User: The target is an IS200/IS605 family transposase from Nostocales.

Target sequence: MQPLYNHYSDAIGLVSVHLIWMTYGHERIFGESALLKQQCIKVFQTVADDKKWMIKALEISPDQVYLQIEYDHHHSIAQVVKAFQGRSCRILRREFPELRRLPNLWRPSYIFDTTGKVSTAFVSDYSQTSS

Starting minibinder: QAFSGVDDDAGLWAVLTGGAVEPRLERLLAMPSKELSDAEMALVDANDRIRAGQVRSIDDIDDEDKDLIREVLRQPEQ

Here is the predicted structure of the unmutated complex.
């Protein structure tokens, strides 16, 4: 399947990452409340909308987040993770006071994978431009 | 009242722990979450963590949160 590339003033490309991170102490906080899970999804979507990023896949398990996000080449993977983790932690701890017993909502480490394939048809077409 | 001297970590920590921010925190804590900016929420959350003993030094606050807190503290509250 051919990826849809983004067009910038000086670049054409696709930046996509698969992210996995855990709750603090592997607490199963999302297995106990549908409302907490729904609000977490809403916060993540708000972050993506504000940054003009696109969530391609999102799965919230009781103690784990899986997120596939398309973003832009002006941001690092670390900045993308901090945007989601930081704002969700701040909002969810305020709205769900029982979460304030945790020093952070999230474990501070994460897994990322950017495995992807460049289209040979796209490279061929691009190579024929003179600019 | 805007706070000067929050550009470095020592100054930021002194403002957060020294009591000078308490009038601003009192106002922000009374507001609904939807009316708080991300920067204002970072200040509220940091205060909660300090009072809970979860943050015991400036190094326990990540750099994004420090930047947001500086943003709100540099602006006067009127």
């Amino acid at each position: 399947m051919q990826p849809l590339y983004n067009h910038y003033s000086d670049a054409i490309g696709l930046v996509s990452v698969h992210l996995i991170w855990m709750t603090y102490g592997h607490e199963r906080i999302f297995g106990e409340s549908a409302l907490l899970k729904q609000q977490c999804i809403k916060v993540f979507q708000t972050v993506a909308d504000d940054k003009k990023w696109m969530i391609k896949a999102l799965e919230i398990s009781p103690d784990q987040v899986y997120l596939q996000i398309e973003y832009d080449h002006h941001h690092s993977i670390a900045q993308v993770v901090k945007a989601f983790q930081g704002r969700s932690c701040r909002i969810l701890r305020r709205e769900f006071p029982e979460l304030r017993r945790l020093p952070n909502l999230w474990r501070p480490s994460y897994i990322f994978d950017t495995t992807g394939k460049v289209s040979t048809a796209f490279v061929s077409d691009y190579s024929q431009t003179s600019s | 009242q805007a706070f000067s001297g929050v550009d470095d970590d020592a100054g930021l920590w002194a403002v957060l722990t020294g009591g000078a921010v308490e009038p601003r925190l009192e106002r922000l804590l009374a507001m609904p979450s939807k009316e708080l900016s991300d920067a204002e929420m970072a200040l509220v959350d940091a205060n909660d963590r300090i009072r809970a003993g979860q943050v015991r030094s400036i190094d326990d606050i990540d750099d994004e949160d420090k930047d947001l807190i500086r943003e709100v503290l540099r602006q006067p509250e009127q």

Advisor: All structures and binding effects discussed here are computed, not measured.

User: If we make L68A in the binder, do we lose affinity?

Advisor: Yes, predicted affinity falls sharply. Binder Leu68, in helix 4, rests against target Arg90. Alanine probably cannot reach that arginine's hydrocarbon stem, and the mutant has no reliable bound position.

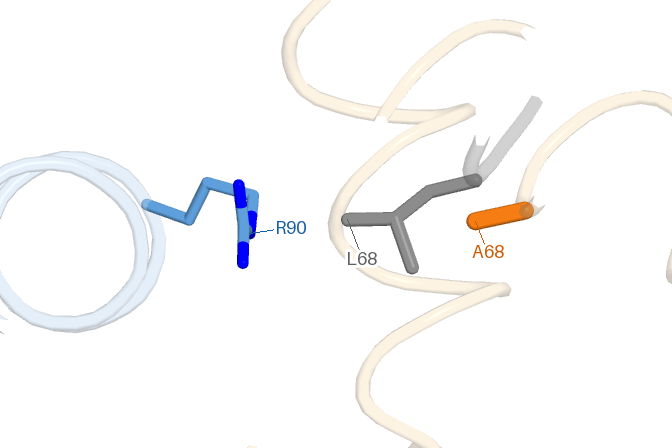
L68A beside target Arg90, with the old side chain gray, the new one orange and target residues blue. Dashes in these pictures mark polar contacts in a single prediction; the description keeps to bonds found in a majority of the models.

User: If V44I were the only difference, would binding remain the same?

Advisor: No, it is predicted to increase greatly, making this the current lead. Val44, in binder helix 3, has no consistent target contact, while isoleucine grazes target Arg93 and Arg100. Binder Asp45, Asp48 and Arg49 gain contacts with target Arg90, Pro103 and Cys89, respectively, so the extra carbon may help seat the helix.

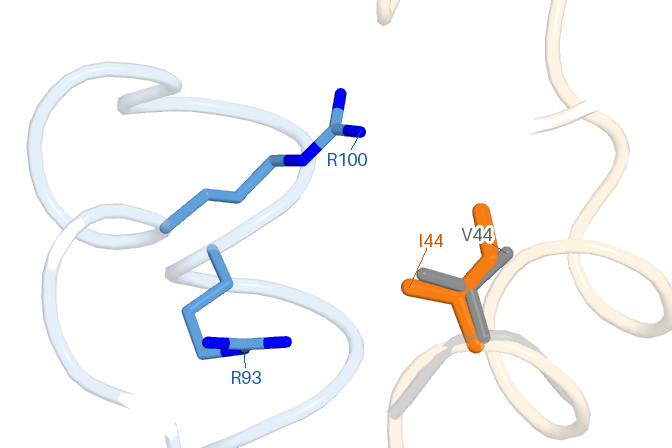
V44I with target Arg93 and Arg100.

User: How would binding shift with S33V?

Advisor: It would likely weaken greatly, so Ser33 stays. This binder loop serine touches target Pro97 and hydrogen-bonds to target Arg100. Valine has no hydroxyl for that bond and instead lies against target Lys82, while binder Gln54 loses target Asn104.

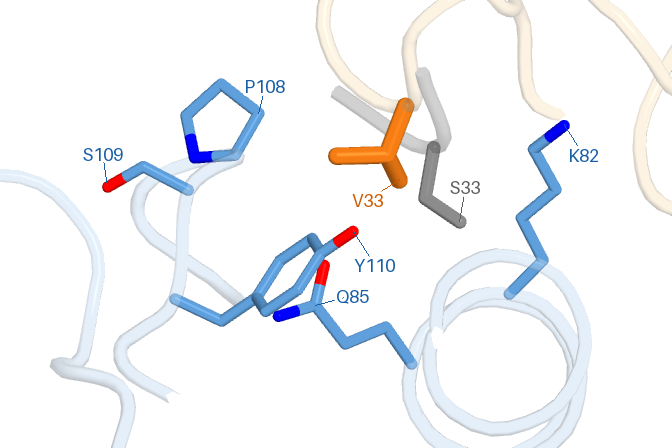
S33V with target Lys82, Gln85, Pro108, Ser109 and Tyr110.

User: Is the D62V mutant a stronger binder than the current lead, or a weaker one?

Advisor: A much weaker one, by prediction, so it is dropped. The binder's loop residue Asp62 sits against target Lys82, whereas the valine mutant finds no dependable placement. A negative charge plausibly suits that lysine better.

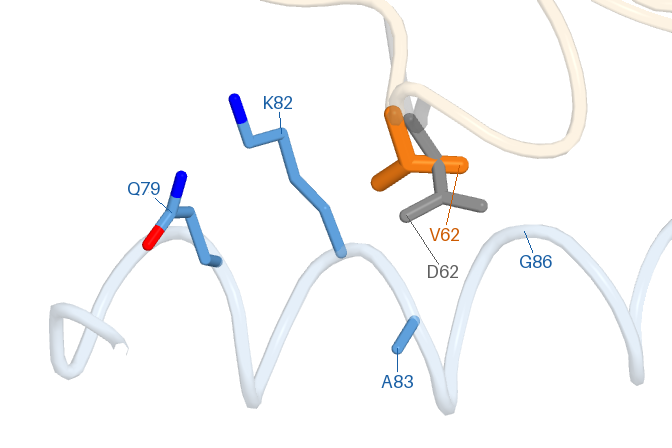
D62V with target Gln79, Lys82, Ala83 and Gly86.

User: Do S37D and D45E together reduce affinity?

Advisor: Yes, predicted affinity drops steeply, with no convincing complex, and neither is kept. Binder loop Ser37 only brushes target Arg94, but Asp45, in helix 3, forms a salt bridge with target Arg93 and a hydrogen bond to target Arg90's backbone. Glutamate may be too long for that arrangement, though either mutation could be responsible.

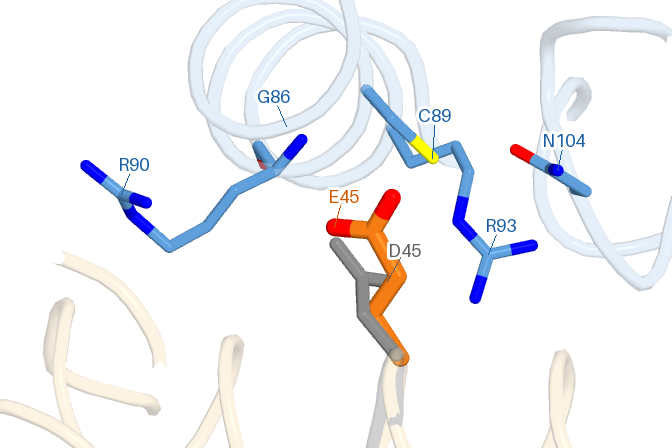
D45E with target Gly86, Cys89, Arg90, Arg93 and Asn104.

User: Does Q54H disrupt association with the target?

Advisor: Yes, modelled association weakens, so the current lead stands. Binder loop Gln54 contacts target Tyr24, Asn104 and Pro108, hydrogen-bonding to the asparagine. Histidine touches only target Pro103, perhaps because its rigid ring fits the original site poorly.

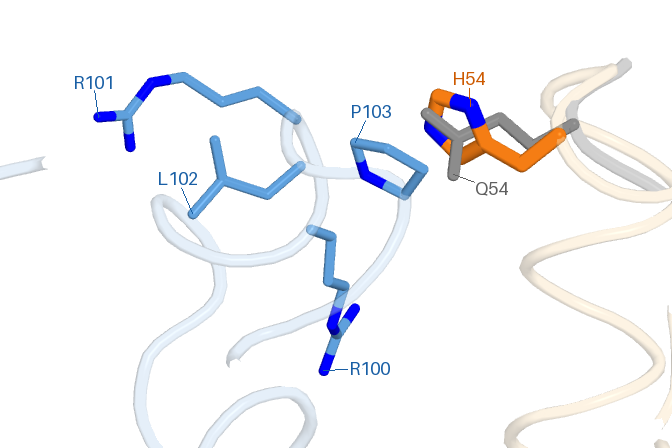
Q54H with target Arg100, Arg101, Leu102 and Pro103.

User: If we make Q54S and D62P, do we lose affinity?

Advisor: Yes, a large loss is predicted, and the pair is discarded. The binder gives up Gln54's contacts around target Asn104 and Asp62's with target Lys82, and has no trustworthy bound position. Proline removes a charge and constrains the loop, but this mutant cannot separate the two effects.

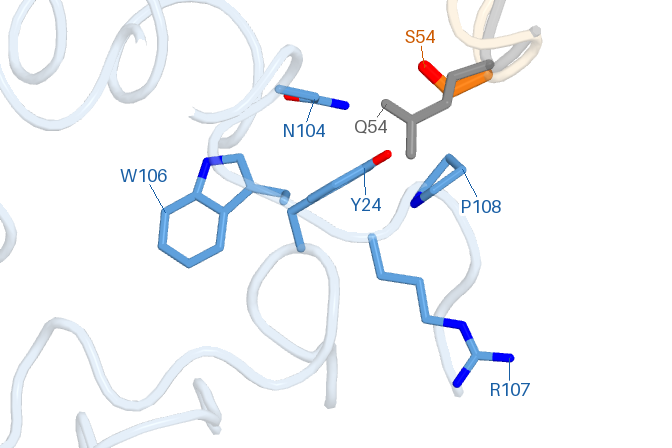
Q54S with target Tyr24, Asn104, Trp106, Arg107 and Pro108.

User: With L29K as the only difference, would binding remain the same?

Advisor: No, computed binding increases greatly, and this becomes the current lead. Leu29, in binder helix 2, skims target Arg100; with lysine there, a backbone hydrogen bond forms to it. Binder Arg49 loses target Cys89 and binder Gln54 loses packing with target Asn104, so the contacts explain little of the gain.

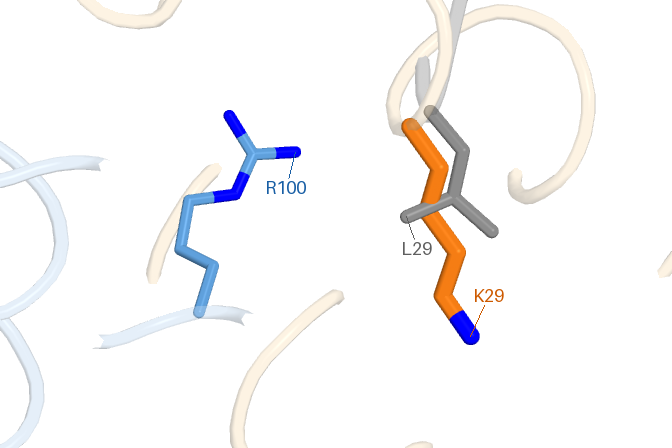
L29K with target Arg100.

User: How would binding shift with M41W?

Advisor: It would likely weaken greatly, so Met41 stays. From binder helix 3, methionine nestles among target Arg90, Arg93, Arg94 and Arg100. Tryptophan keeps all four and adds a hydrogen bond to the target's backbone, but binder Lys29 and Ser33 lose contacts, and binder Glu64 nears the like-charged target Asp50. The bulky ring probably unsettles the surrounding fit.

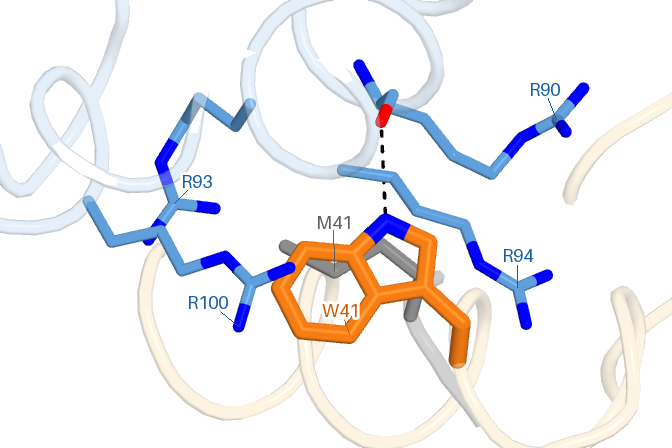
M41W with target Arg90, Arg93, Arg94 and Arg100.

User: Is the mutant with L36W and L68D stronger or weaker?

Advisor: Much weaker in the prediction, with no credible placement, so neither is retained. Binder loop Leu36 lightly touches target Arg94 and Arg100, and binder Leu68 leans on target Arg90. Losing Leu68's nonpolar surface again could suffice, though the tryptophan may contribute.

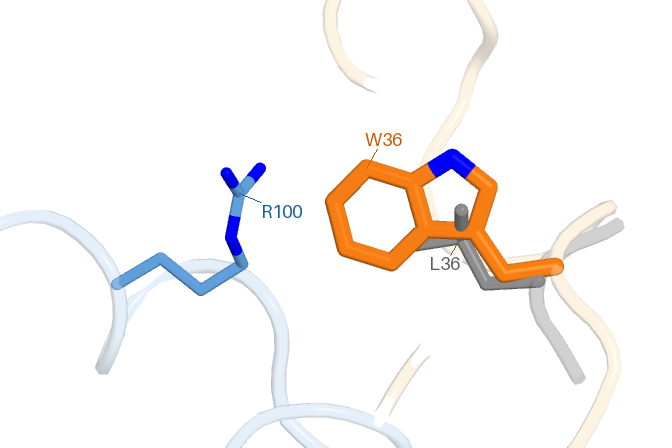
L36W with target Arg100.

User: Does Q54M reduce affinity?

Advisor: No, predicted affinity seems steady, and the current lead is unchanged. Methionine, flexible like glutamine, preserves the contacts with target Tyr24 and Pro108 and adds target Asn104, to which binder Arg49 now hydrogen-bonds. The additions bring no clear benefit.

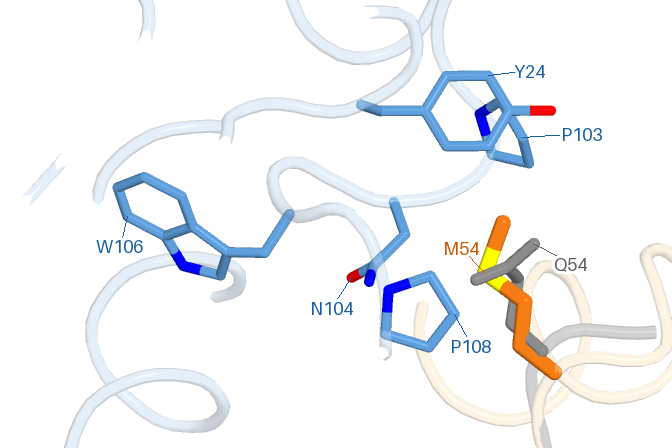
Q54M with target Tyr24, Pro103, Asn104, Trp106 and Pro108.

User: Do R49W and Q54S together disrupt association?

Advisor: No, association is predicted to improve, and both join the current lead. Arg49, in binder helix 3, contacts only target Asn104; tryptophan hydrogen-bonds to it and also covers target Gly86 and Cys89. Binder Ser54 gives up target Tyr24, keeps Pro108 and hydrogen-bonds to Asn104. Trading a positive charge for a broad ring plausibly suits this basic surface, and serine may leave it room, but neither mutation is tested alone.

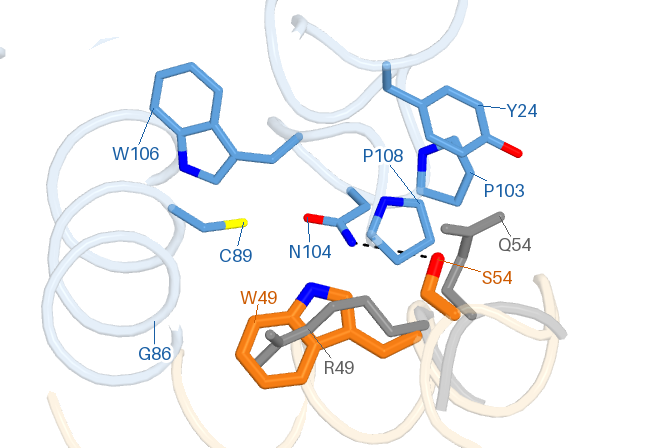
R49W and Q54S with target Tyr24, Gly86, Cys89, Asn104 and Pro108.

User: If we make I61N, do we lose affinity?

Advisor: Yes, predicted affinity falls, so Ile61 stays. Either residue in this binder loop merely grazes target Lys82, but binder Asp65 loses contact with target Gly86. Isoleucine may support the binder's local shape.

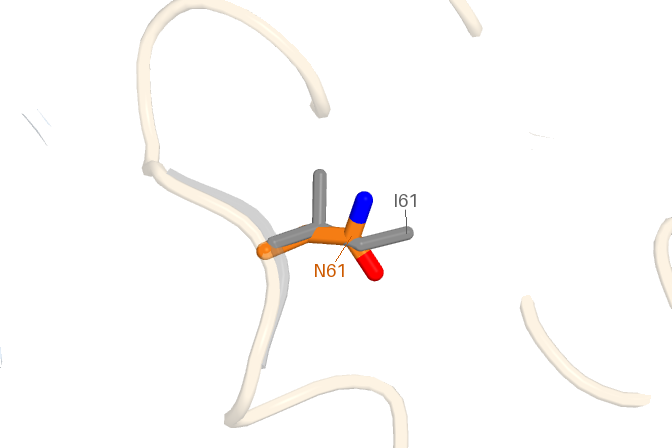
I61N, with no target residue near enough to be drawn.

User: If S37Q and A52L were the only differences, would binding remain the same?

Advisor: No, it is expected to decrease, and both are dropped. Binder Gln37, like serine, just brushes target Arg94. At the end of binder helix 3, Leu52 keeps alanine's contact with target Pro103 and adds target Tyr24, but binder Trp49 and Ser54 lose their hydrogen bonds to target Asn104. Crowding by leucine is possible, though not isolated.

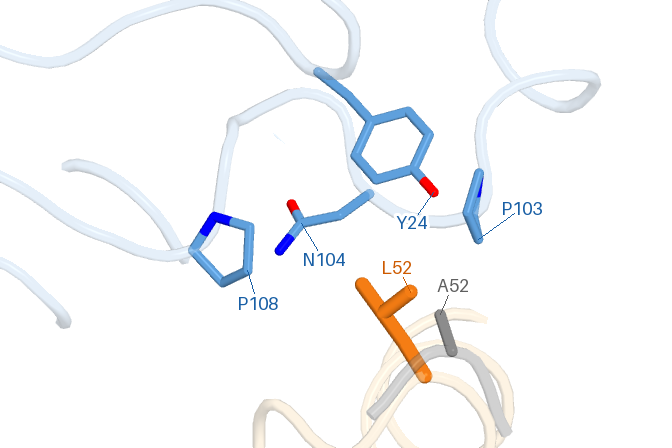
A52L with target Tyr24, Pro103, Asn104 and Pro108.

User: How would binding shift with D48M and D59E?

Advisor: It would likely weaken greatly, so neither is kept. Asp48, in binder helix 3, pairs with target Arg93 and touches target Pro103; uncharged methionine meets target Asn104 instead. The binder shifts, and the backbone hydrogen bond at its loop position 59 moves from target Lys82 to Gln79. The lost salt bridge is a plausible cause, but the mutations come together.

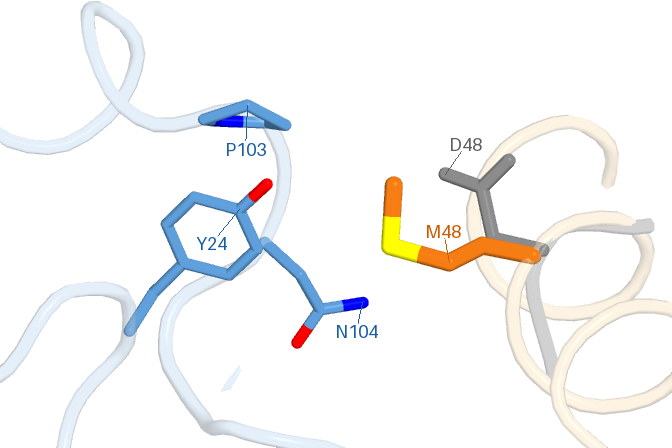
D48M with target Tyr24, Pro103 and Asn104.

User: Is the L36E mutant stronger or weaker?

Advisor: Much weaker, by prediction, so Leu36 stays. In the current lead it makes a backbone hydrogen bond with target Arg94. Glutamate instead forms salt bridges with target Arg93 and Arg100, but the binder moves, and its Ser33 and Met41 lose target Arg100. The new charge pairs seem to cost the existing fit.

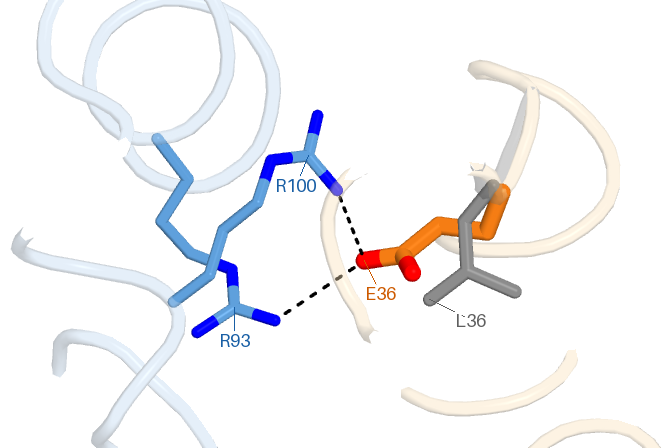
L36E with target Arg93 and Arg100.

User: Which design is best overall?

Advisor: The one carrying L29K, V44I, R49W and Q54S. It is predicted to bind far better than the start, with a confidently modelled interface.

Final sequence: QAFSGVDDDAGLWAVLTGGAVEPRLERLKAMPSKELSDAEMALIDANDWIRAGSVRSIDDIDDEDKDLIREVLRQPEQ

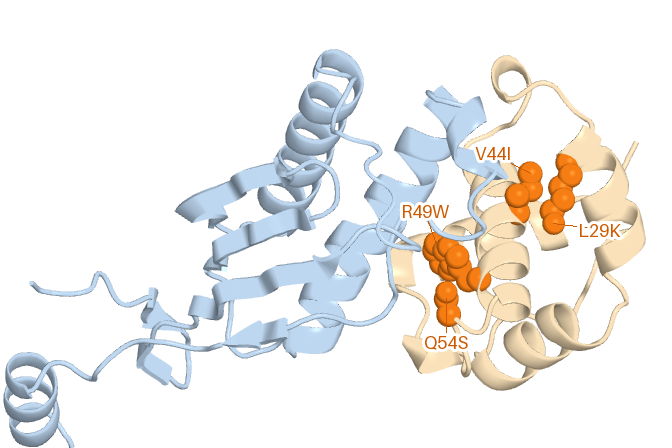
The final complex, with the target pale blue, the binder pale orange and side chains differing from the start as orange spheres.

User: What does this target want from a binder?

Advisor: The predictions favor well-placed acids and nonpolar packing against its arginine-rich helical surface. Binder Asp38, Glu64 and Asp65 pair with target Arg90, binder Asp45 and Asp48 pair with target Arg93, and binder Asp62 lies by target Lys82. Flexible Met41 and nonpolar Leu68 on the binder rest on arginines, with Ile44 alongside.

Near target Arg100, they favor the binder's Ser33 hydroxyl, Lys29 and Leu36. Around target Asn104, they favor binder Trp49 together with small, polar Ser54, with Ala52 left small.

They disfavor shrinking binder Leu68, enlarging Met41, making Ile61 polar, putting histidine at 54, or replacing Ser33 or Asp62 with valine. Even an added acid, as at binder position 36, is best avoided when it shifts the established contacts.